Q: The target is a DUF2057 family protein from Ferrimonas: MRALLFALILSAPGLEAATLSLPDGVSLLSINGNAVPRNDQPVALKPGTQVIQLSYTELLTITPEEHELLRSTPVFLSFIAGEGDYRVRLPELNNSKAIRAFINEPTFTLLEGKTPHPARQLTETQLMAQMARFLAKDEG

The starting nanobody, numbered sequentially along its chain, is: QVQLVESGGGLVQAGGSLRLSCAASGSTFSFLVMGWYRQAPGKQRELVAAITISQSPVYADSVKGRFTLSRDNAKNTVYLQMNSLKPEDTAVYYCNVDDYEDYWGQGTQVTVSS

Co-folded model of the target and the binder:
């Protein structure tokens, strides 16, 4: 009697691409310097260091008939992506003072699943200052 | 503890090409700026090219259009593609990586013969 061996093609767990999800009001502008079409969520991430560019837009209600559109300056978030599902979390933005404060100085929290994930937030000004520091290393 | 591994230098004829690599290890995050400086004998060290973590490059005027800088954030590696090499490009090329604190490679010799 000869046993037939069936070759099983197994998808190993953890070979799935990591993903990024964004809450309402948060726009993903770029990943690693590449512009991203907005509306395609969840976004696929490569493993290793990722740099995403985020902004926040709020339509603030003043009265039932009067609204103000607020948009934060874009910021970069740098982190090391593993294989999990990542998401951006906002602080509680439950009054106009909190919303305006966030618009002026946005701070984004990154989660992997339900757990805070280490990330570094950088403004364009901070990156340009670091480039200026680099460029000044001439022996002059 | 940051370590830099440079490769790709050597001897080439004018008009030729070389590709330099610098791989950085020992950092939790990718560096904010990575790039290359060069120094010829008896000359000041000068910028060649630099690139931010957000992929924004800067080039010295003398290399624009001939050299291309790129980086792979996942590998913490920066590459310098050097085309249309001239004898004036002969120098020791130093990798530099910077994130509020900078680290220099040992340098790799590039020699362009006429």
């Amino acid at each position: 009697m000869r046993a037939l061996l069936f070759a099983l093609i197994l998808s190993a767990p953890g070979l799935e691409a990591a993903t990024l999800s964004l809450p309402d009001g948060v726009s993903l502008l770029s990943i690693n310097g590449n512009a991203v079409p907005r509306n395609d969520q969840p976004v696929a991430l490569k493993p290793g260091t990722q740099v995403i560019q985020l902004s926040y837009t709020e339509l603030l209600t003043i009265t039932p008939e009067e609204h103000e559109l607020l948009r934060s300056t874009p910021v970069f978030l740098s982190f090391i992506a593993g294989e999990g599902d990542y998401r951006v979390r906002l602080p509680e933005l439950n009054n106009s003072k909190a919303i305006r404060a966030f618009i002026n100085e946005p701070t984004f929290t990154l989660l992997e699943g339900k757990t805070p994930h280490p990330a570094r937030q950088l403004t364009e000004t901070q990156l340009m200052a670091q480039m200026a520091r680099f460029l000044a290393k001439d022996e002059g | 503890q940051v370590q830099l591994v440079e490769s790709g230098g050597g001897l080439v004829q004018a008009g030729g090409s070389l590709r330099l690599s610098c791989a950085a290890s020992g950092s939790t995050f990718s560096f904010l700026v990575m790039g290359w400086y060069r120094q010829a004998p008896g000359k000041q060290r000068e910028l060649v090219a630099a690139i931010t973590i957000s992929q924004s490059p800067v080039y010295a005027d003398s290399v624009k259009g001939r050299f291309t800088l790129s980086r792979d954030n996942a590998k913490n590696t920066v590459y310098l593609q050097m085309n249309s090499l001239k004898p004036e490009d002969t120098a020791v090329y130093y990798c530099n990586v910077d994130d509020y604190e900078d680290y220099w490679g040992q340098g790799t010799q590039v020699t362009v013969s006429s």

A: All structures and outcomes here are computed predictions, not experimental measurements.

Q: The binder's Gln55, in CDR2, rests against target Gly33. Is the nanobody a worse binder after Q55M?

A: No, it is predicted to bind better, and this becomes the best design so far. Met55 touches target Asn32 as well as Gly33, so its flexible, nonpolar chain probably covers that loop more fully.

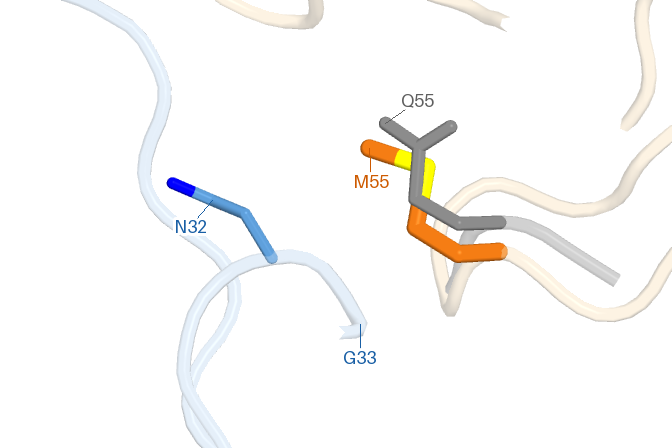
Q55M beside target Asn32 and Gly33, with the old side chain gray, the new one orange and target residues blue. These views use one predicted model apiece and draw its polar contacts as dashes; the description keeps to bonds found in a majority of the models.

Q: Val58 in CDR2 contacts target Met131 and Leu135, while Tyr100 in CDR3 makes backbone hydrogen bonds to target Gln130 and Arg133. Suppose V58M and Y100F were present. Would the binder be poorer?

A: Yes, far poorer in the prediction, so both are dropped. Met58 loses target Met131, Phe100 only grazes its partners, and the binder's Tyr37 and Arg45 lose hydrogen bonds. The grip on the target's helix seems to loosen, though either replacement could be responsible.

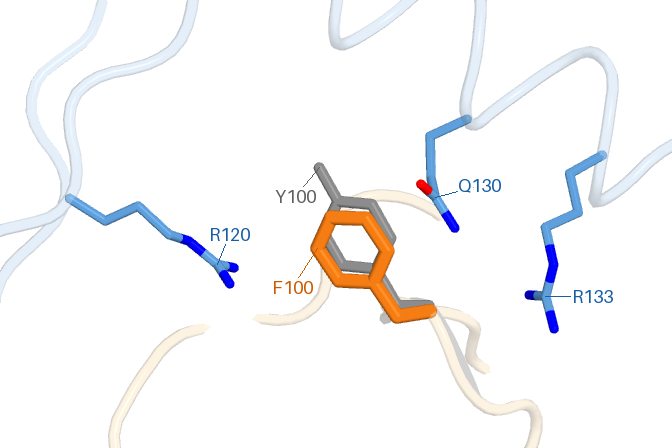
Y100F with target Arg120, Gln130 and Arg133.

Q: Leu32 in CDR1 lies against target Arg120, Leu122 and Gln130, and Ser54 in CDR2 against target Phe76. Good or bad for binding: L32Y with S54N?

A: Very bad, as modelled, and neither stays. Both keep their partners and Tyr32 adds target Leu127, but the binder's Tyr37 loses hydrogen bonds to the target backbone. The larger side chains may shift how the binder sits.

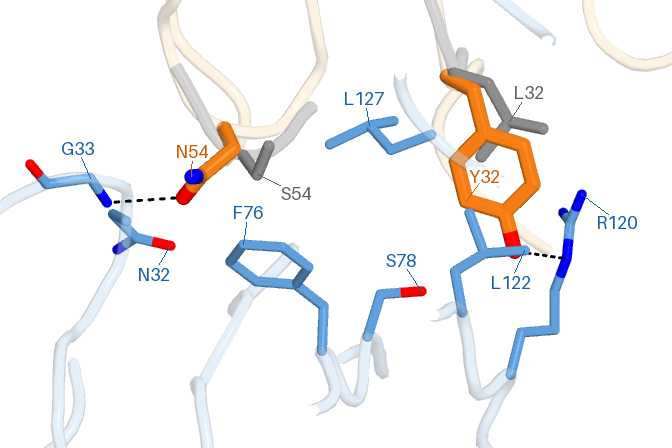
L32Y and S54N with target residues including Phe76, Arg120, Leu122 and Leu127.

Q: Gly35 in CDR1 just brushes target Phe134, as Ser56 in CDR2 does target Met131. How would you describe the impact of G35N with S56L?

A: Strongly negative, most likely, so the pair is discarded. No reliable bound arrangement is predicted, leaving no contacts to interpret. One guess is that position 35 has little room for a side chain.

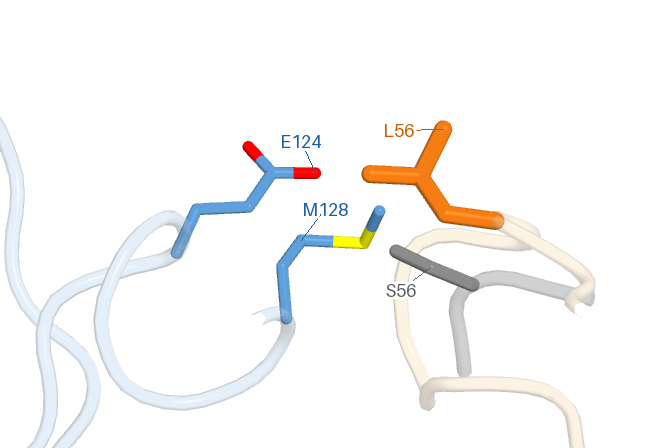
S56L with target Glu124 and Met128.

Q: In CDR2, Ala50 touches target Met131 and Phe134, and Met55 touches target Asn32 and Gly33. Tell me what A50M with M55N does to affinity.

A: It lowers predicted affinity sharply, and neither is kept. The binder has no dependable placement. Met50 may crowd the target's helix, while Asn55 presumably gives up methionine's earlier benefit.

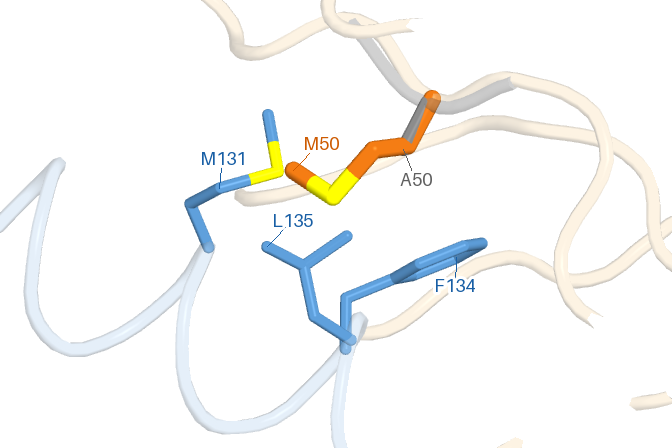
A50M laid onto the earlier design's pose, with target Met131, Phe134 and Leu135.

Q: Is binding gained or reduced with V58P alone, replacing the valine against target Met131 and Leu135?

A: Greatly reduced, by prediction, so valine stays. No convincing complex forms. Proline restricts the backbone and lacks an amide hydrogen, which could distort this end of CDR2.

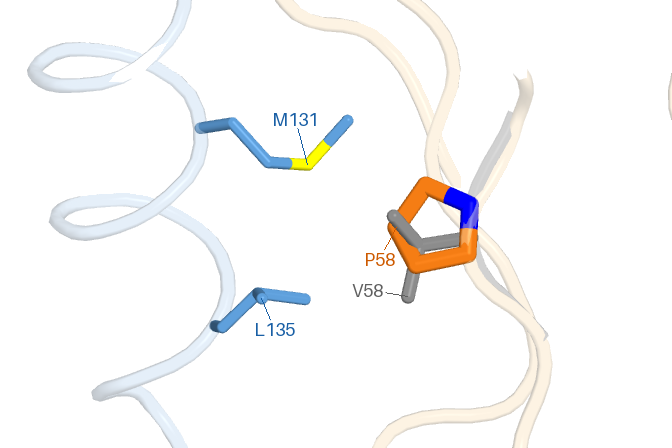
V58P laid onto the earlier design's pose, with target Met131 and Leu135.

Q: Take that same valine, plus Asp99 in CDR3, which forms a salt bridge with target Arg120. Is the binder worse after V58N and D99K?

A: No, predicted binding is about the same, and the best design so far stands. Asn58 still touches target Met131 and Leu135, while Lys99 loses the bridge and only skims target Arg133. Unless the effects cancel, position 58 apparently tolerates a compact polar residue and the bridge is dispensable.

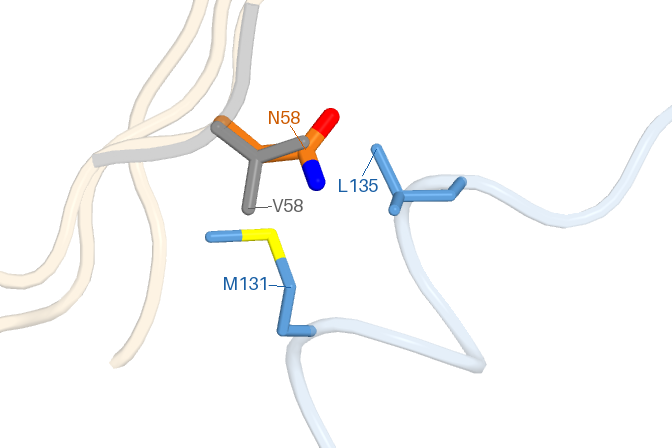
V58N with target Met131 and Leu135.

Q: Suppose L32P replaced the leucine against target Arg120, Leu122 and Gln130. Would the binder be poorer?

A: Yes, poorer as computed, so it is not adopted. Pro32 loses target Arg120, although the binder's Phe29 gains contacts nearby. Proline's shorter reach or stiffer backbone probably suits this spot less well.

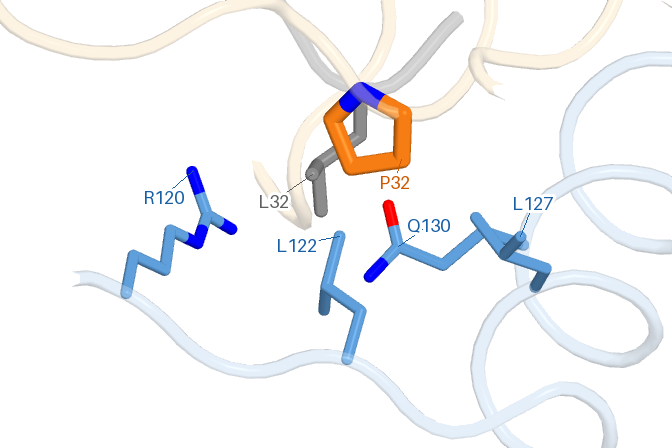
L32P with target Arg120, Leu122, Leu127 and Gln130.

Q: Ser30 in CDR1 sits against target Thr49, and Ser56 hardly reaches target Met131. Good or bad for binding: S30A with S56K?

A: Good, the prediction says, and both join Met55 in the best design so far. Ala30's backbone hydrogen-bonds to target Ser78 and Arg120, Lys56 forms a salt bridge with target Glu124, and the binder's Phe29 adds target Ser78 and Ala119. Closer seating of CDR1, the charge pairing, or both could explain it.

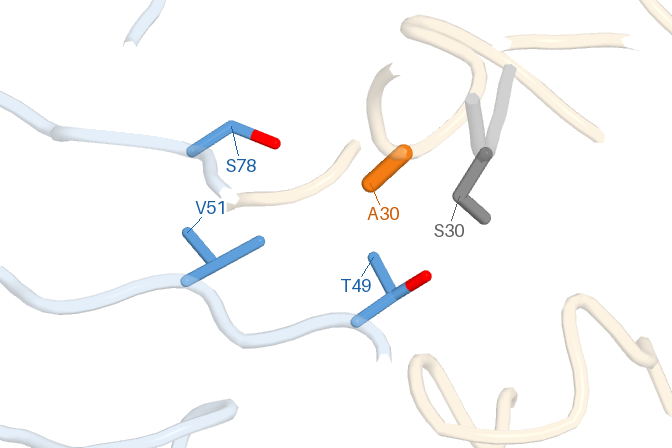
S30A with target Thr49, Val51 and Ser78.

Q: Ser54 touches target Phe76, and Asp102 in CDR3 forms a salt bridge with target Lys137. How would you describe the impact of S54R with D102L?

A: Very negative, most likely, and both are rejected. The predicted complex is too uncertain to read. Leucine cannot pair with a positive charge, and arginine may be too large at 54, but their effects cannot be separated.

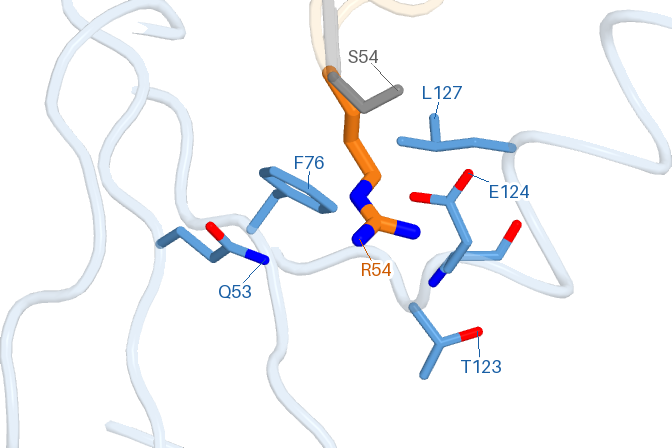
S54R laid onto the earlier design's pose, near target Phe76, Glu124 and Leu127.

Q: Tell me what A50Y does to affinity, replacing just the alanine against target Met131 and Phe134.

A: It lowers expected affinity greatly, so alanine remains. No credible binding position emerges. Together with the design containing Met50, this suggests a space that fits only a small side chain.

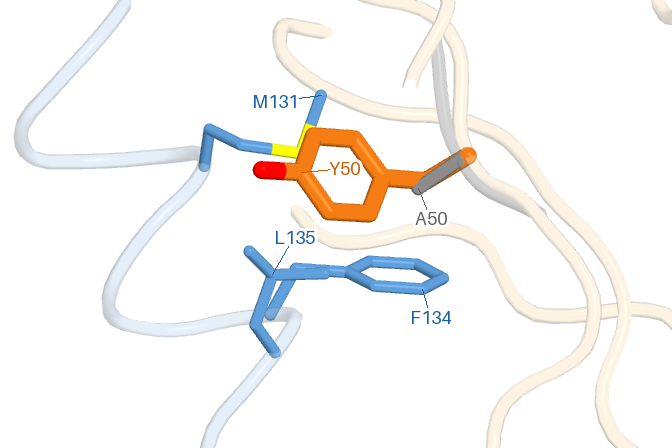
A50Y laid onto the earlier design's pose, with target Met131, Phe134 and Leu135.

Q: Ile51 in CDR2 has only glancing contact with target Met131. Is binding gained or reduced with I51P?

A: Much reduced, as modelled, and isoleucine is retained. The binder finds no clear placement. With so little direct contact to lose, the likely cause is proline disturbing the backbone that positions its neighbours.

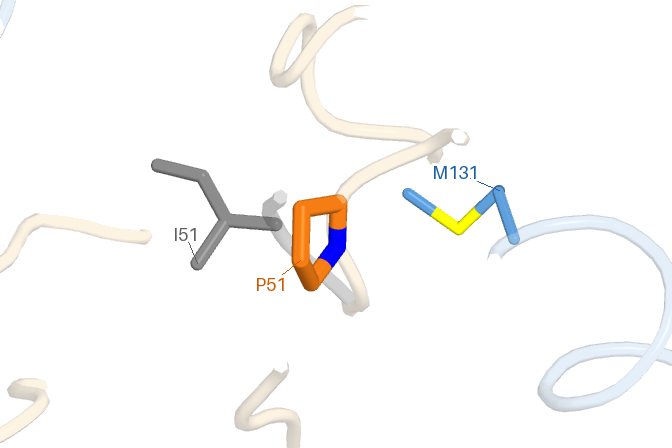
I51P laid onto the earlier design's pose, with target Met131.

Q: Ser54 meets target Phe76, and Asp99 pairs with target Arg120. Is the binder worse after S54K and D99S?

A: Yes, it is predicted to bind worse, so neither carries forward. Lys54 adds target Leu127 and a salt bridge to target Glu124, but Ser99 has no stable partner and the binder's Ala30 loses its backbone hydrogen bonds. Since losing Asp99 is tolerated in an earlier design, the disturbance to CDR1 may matter more.

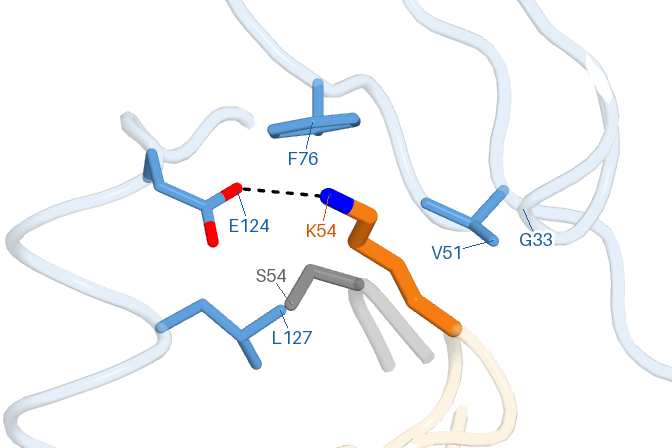
S54K near target Phe76, Glu124 and Leu127.

Q: Val33 in CDR1 contacts target Gln130, Met131 and Phe134, and Ile53 in CDR2 contacts target Val51 and Leu127. Suppose V33M and I53W were present. Would binding be poorer?

A: Yes, poorer by prediction, and both are set aside. Met33 trades target Gln130 for Leu135, and Trp53 adds target Asn32 and Met131. The binder's Ala30 again loses its hydrogen bonds, suggesting that extra bulk displaces CDR1.

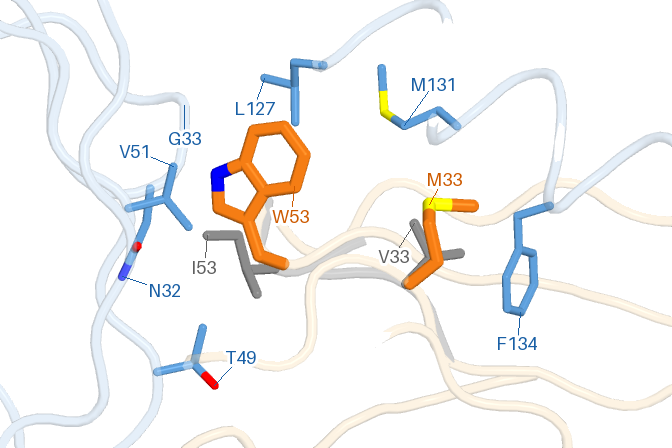
I53W and V33M, with the old binder laid onto the new pose, near target Val51, Leu127, Met131 and Phe134.

Q: Leu32 touches target Arg120, Leu122 and Gln130, while Tyr100 touches target Gln130 and makes a backbone hydrogen bond to target Arg133. Good or bad: L32I with Y100D?

A: Neither, in predicted binding, so the best design so far is unchanged. Ile32 adds target Leu127, and Asp100 scarcely meets target Arg133. New hydrogen bonds from the binder's Asp98 and Asp99 may make up for the tyrosine.

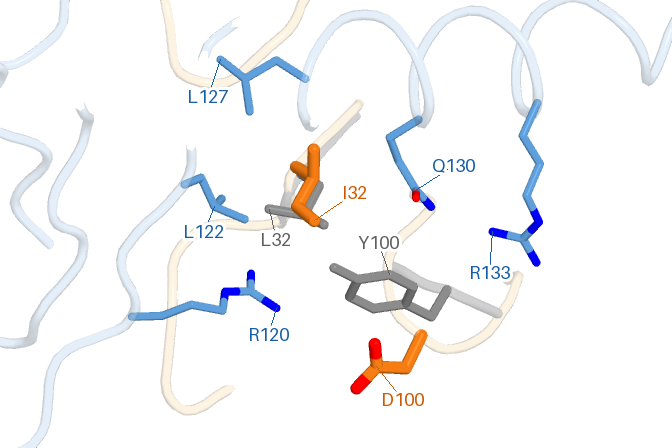
L32I and Y100D with target Arg120, Leu122, Leu127, Gln130 and Arg133.

Q: Gly35 grazes target Phe134, and Asp98 in CDR3 forms salt bridges with target Arg133 and Lys137. How would you describe the impact of G35R with D98Y?

A: Severely negative, most likely, and neither is taken up. The prediction gives no trustworthy complex. Removing an acid and adding a base near positive target residues is plausibly costly, as is the added bulk.

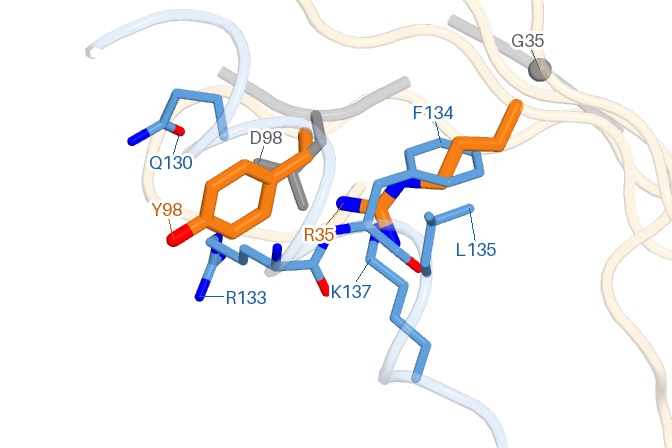
D98Y and G35R laid onto the earlier design's pose, near target Arg133, Phe134 and Lys137.

Q: In CDR1, Thr28 lightly brushes target Ile80, and Leu32 rests on target Arg120, Leu122 and Gln130. Tell me what T28E with L32I does to affinity.

A: It raises predicted affinity, and both enter the best design so far. Glu28 only skims target Phe79, Ile80 and Pro118, and Ile32 keeps leucine's partners. Elsewhere in the binder, Ile53 gains target Phe76 and Tyr100 a backbone hydrogen bond to target Gln130, while Lys56 loses its salt bridge. These small shifts don't clearly explain the gain.

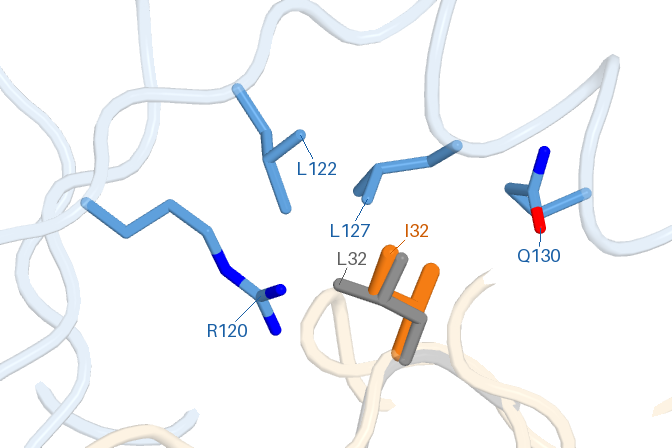
L32I with target Arg120, Leu122, Leu127 and Gln130.

Q: Thr52 in CDR2 lies against target Met131, and Gly35 just reaches target Phe134. Is binding gained or reduced with G35N and T52I?

A: Heavily reduced, as computed, so both are dropped. No well-defined complex appears, as with every design replacing Gly35. That points to crowding there, although the glycine is never replaced alone.

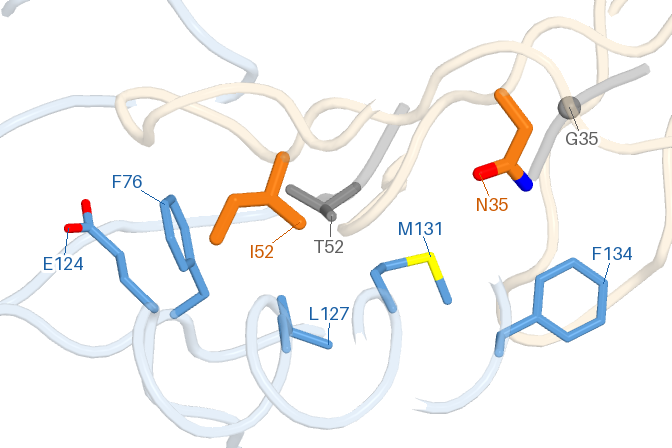
T52I and G35N near target Leu127, Met131 and Phe134.

Q: Which design is best overall?

A: The one carrying T28E, S30A, L32I, Q55M and S56K. It is predicted to bind far better than the start, with a confidently modelled interface: QVQLVESGGGLVQAGGSLRLSCAASGSEFAFIVMGWYRQAPGKQRELVAAITISMKPVYADSVKGRFTLSRDNAKNTVYLQMNSLKPEDTAVYYCNVDDYEDYWGQGTQVTVSS

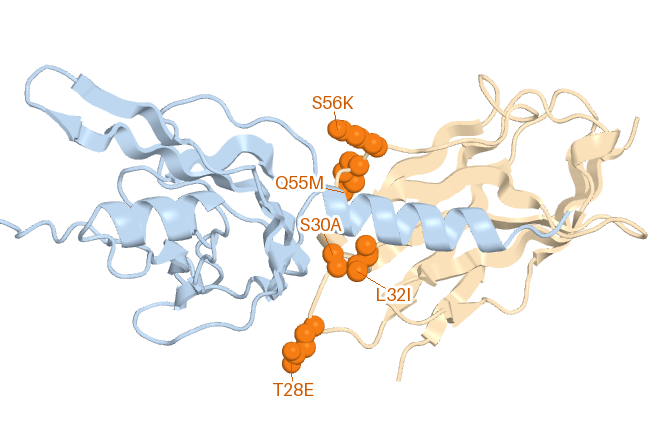
The final complex, with the target pale blue, the binder pale orange and side chains that differ from the start as orange spheres.

Q: What does this target want from a binder?

A: The predictions favor compact side chains at binder positions 33, 50, 52 and 58, against the target helix bearing Met131, Phe134 and Leu135. The framework's Tyr37, Arg45 and Leu47 hold that helix's end through hydrogen bonds, while the binder's acidic Asp98 and Asp102 meet the positive patch of target Arg133 and Lys137.

They also favor a CDR1 seated so that Ala30's backbone bonds to target Ser78 and Arg120, a branched aliphatic residue at binder position 32, and methionine at 55 against target Asn32 and Gly33. Of the retained replacements, only Q55M shows its benefit alone.

They disfavor proline at binder positions 32, 51 and 58, and bulk at 50. Judging from paired replacements only, they also favor keeping the binder's Gly35 and Ser54 small, and avoiding larger residues that add contacts at the expense of existing backbone hydrogen bonds.